Side-chain replacements in an antibody against ribonuclease VapC

A tryptophan, set in a helix, offers the broadest ring at this site on the bacterial ribonuclease VapC. The site also takes in other helical residues, among them an aspartate, and a loop of prolines and basic residues. The binder is an antibody Fv, numbered sequentially along each chain. All structures and binding outcomes here are computed, not measured in a lab.

Target: MFVLDTNVISETFKPRPDAGVATWMDSSLATRSYVTAMTKAELLVGLANMPDGKRKAALGSVIGAFFTTWLKTPVLAFGDREAEAYAEIVSKRRFLGRPIREFDAQIASVARSRGFAVVTRNVADFSDCGINIVNPWEGA

Starting design: VH: QVQLVQSGAEVKKPGASVKVSCKAFGYTFTSRSVHWVRQAPGQGLEWVGWIKPGNGDTRYAQKFQGRVTMTRDTSISTAYMELSRLRSDDTAVYYCARMPRRFSDKSGSWGQGTMVTVSS VL: DIQMTQSPSSVSASVGDRVTIACQASQYINIDLNWYQQRPGKAPQLLIYKAFRYQSGVPSRFSGSGSGTDFTLTINSLQPEDFATYYCQQDNSYPYTFGGGTKLEIK

Folding the sequences together gives this model.
Amino acid sequence: MFVLDTNVISETFKPRPDAGVATWMDSSLATRSYVTAMTKAELLVGLANMPDGKRKAALGSVIGAFFTTWLKTPVLAFGDREAEAYAEIVSKRRFLGRPIREFDAQIASVARSRGFAVVTRNVADFSDCGINIVNPWEGA
Amino acid sequence: QVQLVQSGAEVKKPGASVKVSCKAFGYTFTSRSVHWVRQAPGQGLEWVGWIKPGNGDTRYAQKFQGRVTMTRDTSISTAYMELSRLRSDDTAVYYCARMPRRFSDKSGSWGQGTMVTVSS
Amino acid sequence: DIQMTQSPSSVSASVGDRVTIACQASQYINIDLNWYQQRPGKAPQLLIYKAFRYQSGVPSRFSGSGSGTDFTLTINSLQPEDFATYYCQQDNSYPYTFGGGTKLEIK
């Protein structure tokens, strides 16, 4: 099972998404994958920061279609279940001299607590988090 | 590359049946639905239905229910559309097609079309 | 059934012109709208899918936009090969339905 990072989902909003990402997202693995509330929040913040107009309205419809039509799984929250994994991830990354961003640590803790892999372009952002990482931009 | 190759033109009399074939190349035939769309001379496009080659499931537009039968032969990667009790207003080019996916542009291949002429 | 209304039914334009074709669905279809180009005597070819996504090999002068019920196809700087008939098609609900078409003719 997989958790989709923000950059994977954002890629699908482009008129010409990366071919590897588009192919992965059309697979049965992708349609049974999860998205975190942190990723949903990031997408909605990106929308909210756009100037009012046709571009903002179009992106809002695309984001809406993604969450209401494409996504078949519940959006996963960061909660009590994730707290121990979060502490271990943040502490280990700090000890290694490679601090992790707060939202990335939350996404990693959701994935780790469930034994899920993370799908992302930014492999280094999730290294040493005790999770498997898939980069659909790299076809192998 | 993905290619759909259809059988040749047919001339039929009213009341007859026609069976059009669509042979698939360049992809796993059972992985994708085959859609059928027709176009009467000088007219627009009309969806007839689809078949899922993997299990043989079909869906037909209400207008054709009871007159159309879609089948397939997975051993030769070929889909078929049979239309019975032909009328002059069934005169059209019949296309087989793959419809687009949500994110990938690997879809959207159409056959060359098969002209079916129904005349007395 | 979802009815798809295209406008205009025909348009005359010159090479280099900008043309906009409208498509309206009789009910909400999200972004489930495809655009096809059909040259005389040929099968339809997909240009745009899911309102704004490009089929491989489609020039950047084509663009699709819209959501819900109102959609547009825009062709910037028309080329000689763009003179064809254009159809919108919804794939939100069965039966899939097409617009009546827009014939683009050289002036």

Each variant is made from, and compared with, the best design so far, called the reference.

The first variant has heavy-chain R to I at position 102 and light-chain Y to K at position 54, and its predicted binding is far looser. In the reference, heavy-chain R102 lies against target W70, while light-chain Y54 rests on target P15 and R16 and shares a backbone hydrogen bond with that proline. The variant has no reliable pose, so lost packing at either position is only a possible cause.

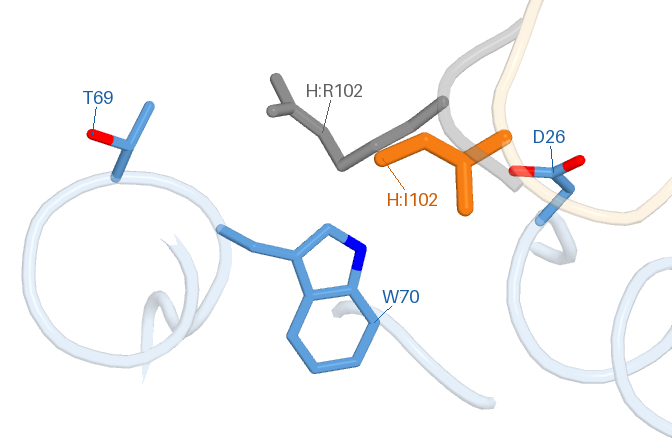
Heavy-chain R to I at position 102 is overlaid on the reference pose, with the old side chain gray, the new one orange and target D26, T69 and W70 blue. Each close-up shows one of several predicted models, with close polar atoms joined by dashes; the text counts only contacts that most of the models share.

It would seem that heavy-chain N to D at position 55, with R to K at position 102, leaves predicted affinity lower. Heavy-chain N55 has no steady contact to lose, and the variant cannot be placed with confidence. Lysine keeps arginine's charge but lacks its flat guanidinium group, which may suit target W70, although the added aspartate could also be responsible.

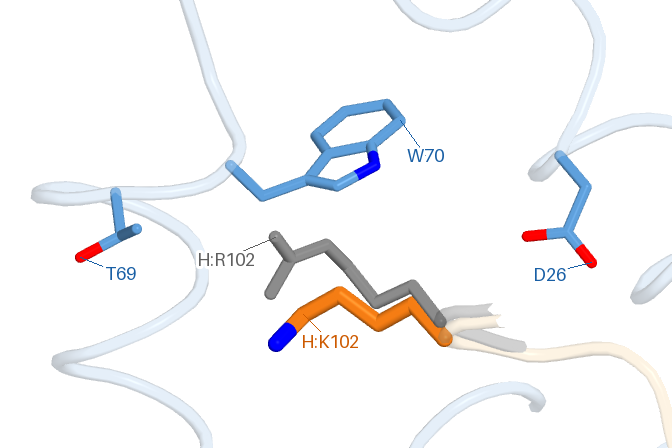
Heavy-chain R to K at position 102 is shown with target D26, T69 and W70.

Heavy-chain S to G at position 104 may render the binder far less potent, by prediction. This CDR-H3 serine sits against target A22, and its backbone hydrogen-bonds to target D26. Glycine could in principle keep that bond, yet no dependable pose emerges. Removing the side chain plausibly costs both packing and control of the loop's shape.

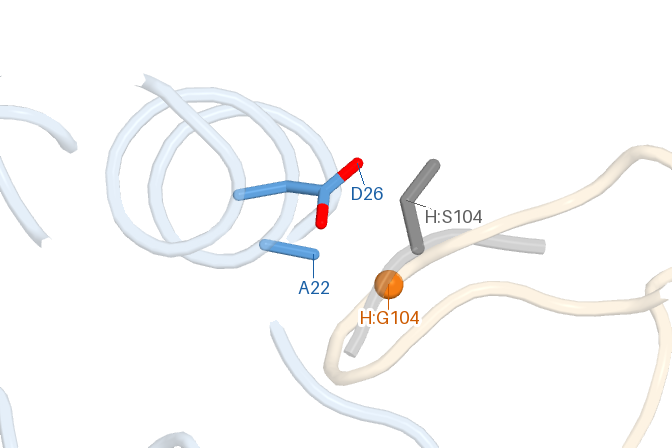
Heavy-chain S to G at position 104 is shown with target A22 and D26.

Light-chain N to S at position 30 and I to L at position 31 give what is predicted to be a far better binder. In CDR-L1, the asparagine rests on target A65 and the isoleucine on target V62. Afterwards the serine only grazes target A65 and T69, while the leucine covers both V62 and A65. Light-chain R53 also gains a hydrogen bond to the backbone of target K14. Leucine branches farther from the backbone than isoleucine and may fit this nonpolar helix face better, but neither replacement is tested alone. Both are carried forward.

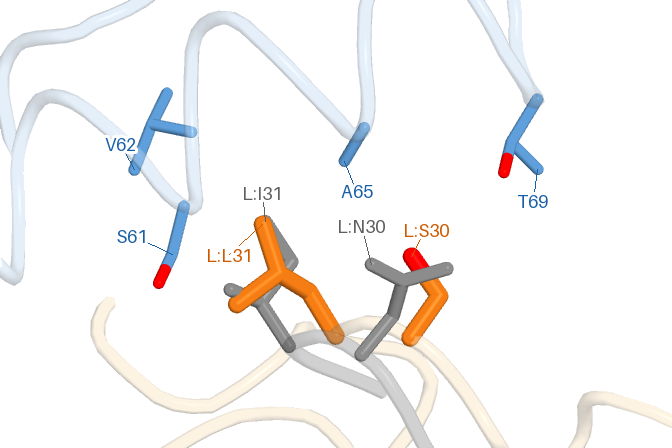
Light-chain N to S at position 30 and I to L at position 31 are shown with target S61, V62, A65 and T69.

The binder with light-chain F to I at position 52 is expected to bind far less avidly than the reference. The CDR-L2 phenylalanine nestles against target F13, P15 and V62, whereas isoleucine hardly reaches them. Both side chains are hydrophobic, so the patch seems to need the ring's reach and flat face. The phenylalanine stays.

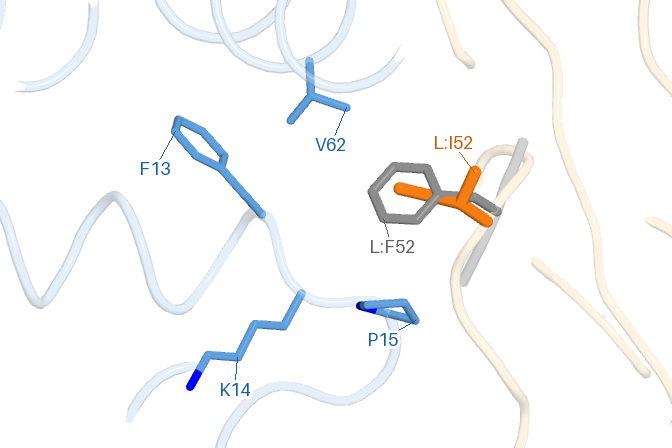
Light-chain F to I at position 52 is shown with target F13, K14, P15 and V62.

For heavy-chain K to S at position 106, the computed outcome is tighter binding. Neither residue at this CDR-H3 position touches the target steadily, so the contacts do not explain the gain. The serine joins the reference.

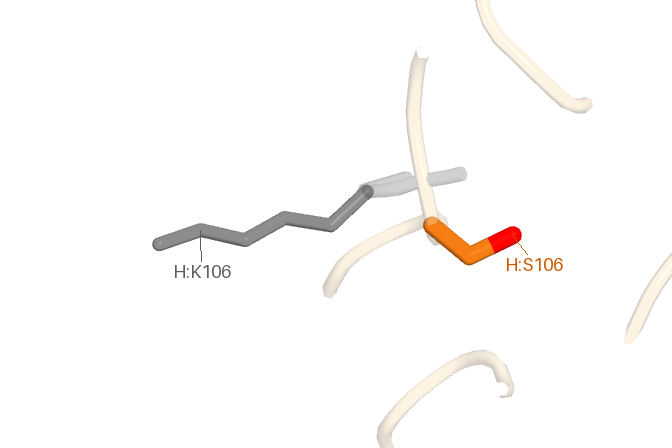
Heavy-chain K to S at position 106 is shown, with no target residue near enough to draw.

It would seem that heavy-chain R to K at position 101, with light-chain F to T at position 52, leaves modelled affinity far lower. The arginine lies against target D26 and hydrogen-bonds to its backbone, while the phenylalanine covers target F13, K14, P15 and V62. The new contacts are uncertain. The loss fits the earlier cost of removing this ring, though the lysine may contribute.

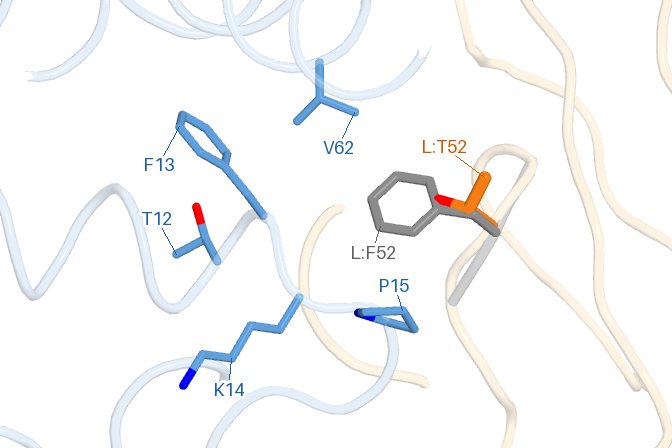
Light-chain F to T at position 52 is shown with target T12, F13, K14, P15 and V62.

Heavy-chain F to L at position 103 and light-chain Y to E at position 54 are predicted to render the binder far less potent. Heavy-chain F103 sits among target T12, A22, M25, D26 and W70, with its backbone hydrogen-bonded to D26. Leucine may underfill that space, and glutamate lacks the ring that tyrosine offers target P15 and R16. With no trustworthy pose and both replacements made together, the cause stays open.

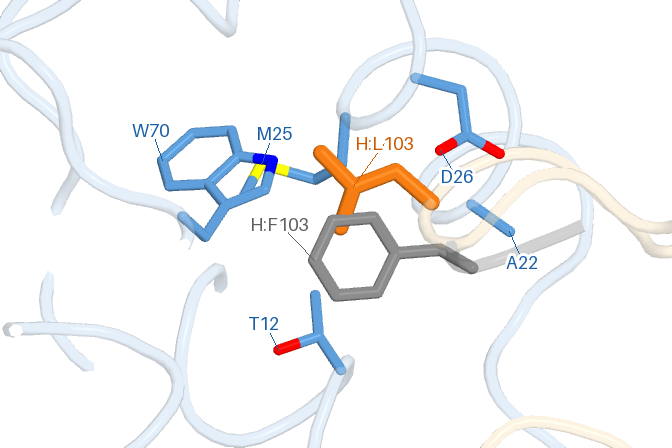
Heavy-chain F to L at position 103 is overlaid on the reference pose, with target T12, A22, M25, D26 and W70.

Heavy-chain R to Y at position 102 and light-chain Q to G at position 55 make a better binder in the prediction. Like the arginine, the tyrosine lies on target W70 and hydrogen-bonds through its backbone to target D26. The glycine, like the glutamine, only brushes target R16, but light-chain S60 gains a hydrogen bond to that residue. Ring-to-ring packing could help, as could a more pliable CDR-L2, and the two cannot be separated here. Both replacements enter the reference.

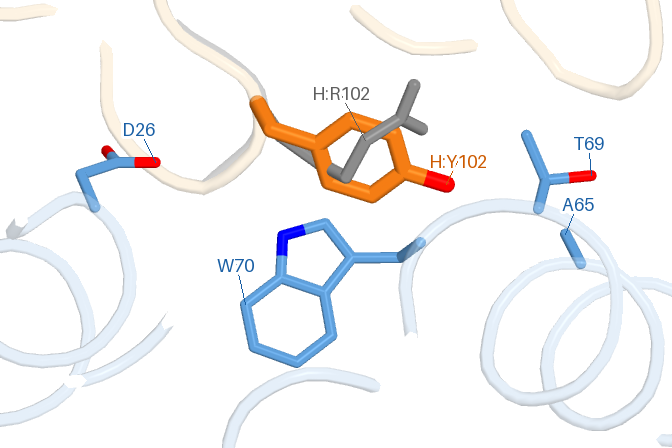
Heavy-chain R to Y at position 102 is shown with target D26, A65, T69 and W70.

The binder with heavy-chain F to R at position 103 is expected to bind far less avidly. Arginine might seem a natural partner for target D26, but the phenylalanine hydrogen-bonds to that residue through its backbone, and its other neighbours include the nonpolar target A22, M25 and W70. No convincing pose results, suggesting that a charge is poorly tolerated there.

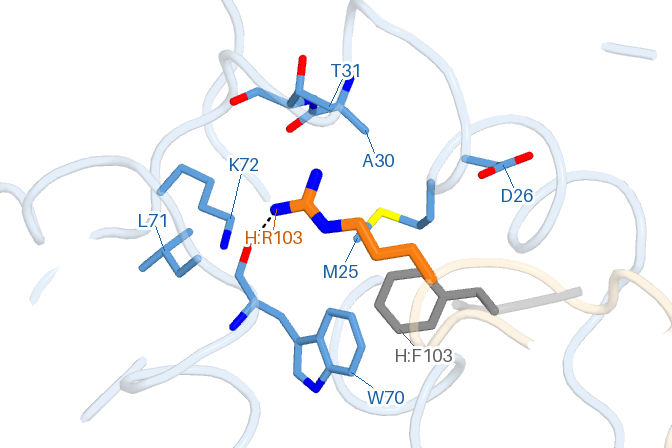
Heavy-chain F to R at position 103 is shown with target M25, D26, A30, T31, W70, L71 and K72.

For heavy-chain F to A at position 103 with S to N at position 104, the computed outcome is far looser binding. Alanine removes the ring that meets target M25 and W70. In the current reference, the serine hydrogen-bonds to target D26 through both backbone and side chain, a geometry that the longer asparagine may not match. Either could explain why the variant has no settled pose.

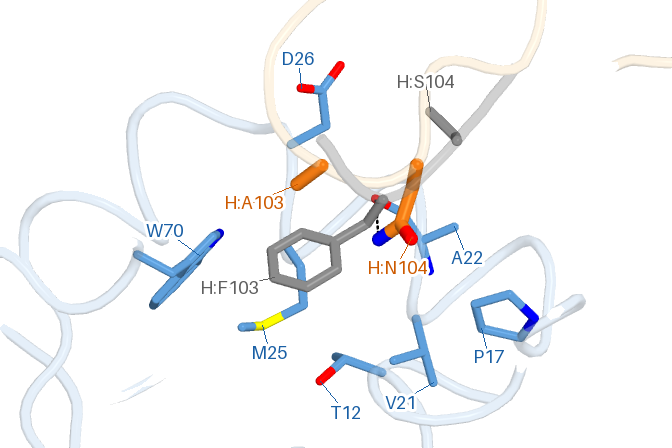
Heavy-chain F to A at position 103 and S to N at position 104 are shown with target T12, P17, V21, A22, M25, D26 and W70.

It would seem that heavy-chain Y to F at position 102, with S to D at position 104, leaves predicted affinity far lower. Phenylalanine keeps a ring for target W70, whereas aspartate replaces a hydrogen-bond donor to target D26 with a like charge. Repulsion is a reasonable inference, but the pose is uncertain and the lost tyrosine hydroxyl may matter too.

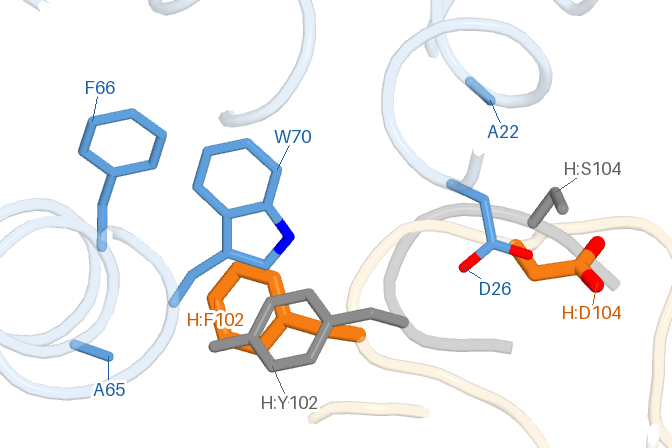
Heavy-chain Y to F at position 102 and S to D at position 104 are shown with target A22, D26, A65, F66 and W70.

Heavy-chain F to K at position 103 may render the binder far less potent, according to the modelling. A flexible, charged chain replaces the ring beside target M25 and W70, and no reliable placement is found. As with arginine, the nearby target D26 apparently cannot compensate for the lost nonpolar packing.

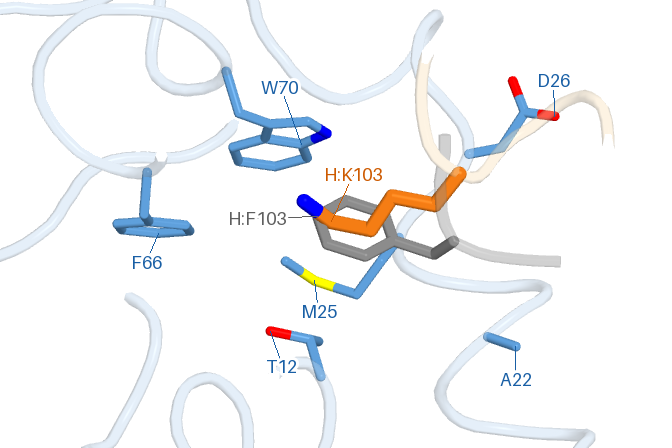
Heavy-chain F to K at position 103 is shown with target T12, A22, M25, D26, F66 and W70.

Heavy-chain R to E at position 101 and S to P at position 104 give what is predicted to be a far poorer binder. Both original residues hydrogen-bond to target D26. Glutamate brings a negative charge toward that acid, and proline has neither a backbone NH nor a hydroxyl to donate. Either could be damaging, though the new contacts cannot be read with confidence.

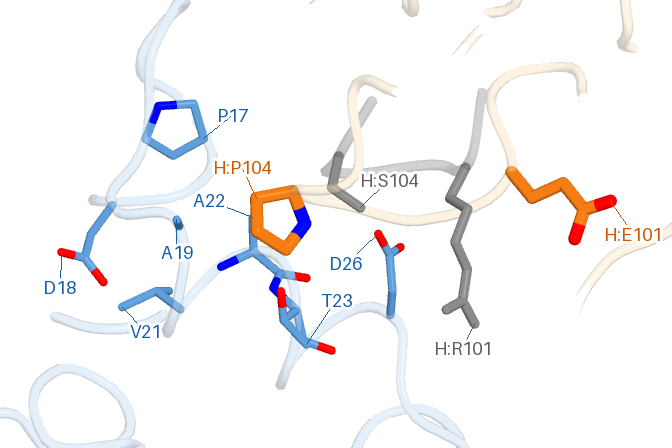
Heavy-chain R to E at position 101 and S to P at position 104 are overlaid on the reference pose, with target P17, D18, A19, V21, A22, T23 and D26.

The binder with heavy-chain F to H at position 103 and light-chain R to V at position 53 is expected to bind far less avidly. Histidine offers target M25 and W70 a smaller, more polar ring, and valine's side chain cannot reproduce the arginine's hydrogen bond to the backbone of target T12. The pose is unresolved, and neither replacement can be singled out.

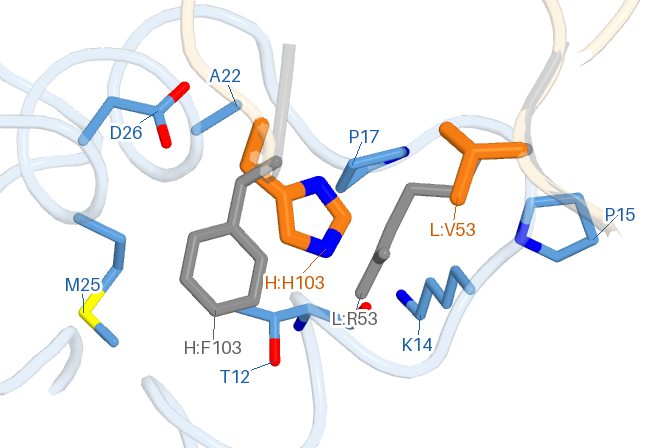
Heavy-chain F to H at position 103 and light-chain R to V at position 53 are overlaid on the reference pose, with target T12, K14, P15, P17, A22, M25 and D26.

The best design overall carries heavy-chain Y102 and S106 with light-chain S30, L31 and G55. Its interface is modelled with confidence, and it is predicted to bind far better than the start.

Final design: VH: QVQLVQSGAEVKKPGASVKVSCKAFGYTFTSRSVHWVRQAPGQGLEWVGWIKPGNGDTRYAQKFQGRVTMTRDTSISTAYMELSRLRSDDTAVYYCARMPRYFSDSSGSWGQGTMVTVSS VL: DIQMTQSPSSVSASVGDRVTIACQASQYISLDLNWYQQRPGKAPQLLIYKAFRYGSGVPSRFSGSGSGTDFTLTINSLQPEDFATYYCQQDNSYPYTFGGGTKLEIK

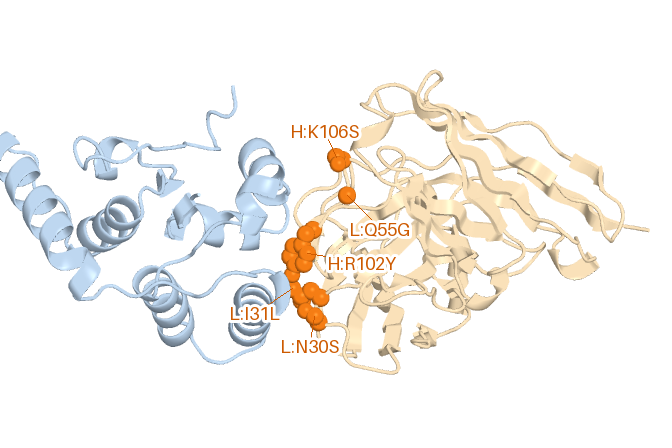
The final complex shows the target in pale blue and the binder in pale orange, with side chains that differ from the start as orange spheres.

Against this target, the predictions favor a CDR-H3 that surrounds target D26 with hydrogen bonds and sets rings against target W70. On the heavy chain, that means phenylalanine at position 103 and a small, hydroxyl-bearing serine at 104. Heavy-chain R101 and Y102 complete that patch, although their support comes only from paired replacements.

On the light chain, the predictions favor the ring of F52 against target F13, P15 and V62. Paired replacements also point to light-chain L31, alongside S30, for the nonpolar helix face, and to keeping light-chain R53 for the backbone of target T12 and light-chain Y54 for the target's loop. They argue most directly against a positive charge at heavy-chain 103, glycine at heavy-chain 104 and a smaller, branched residue at light-chain 52. With less certainty, they also discourage shrinking heavy-chain F103, putting asparagine or proline at heavy-chain 104, and placing acids beside target D26.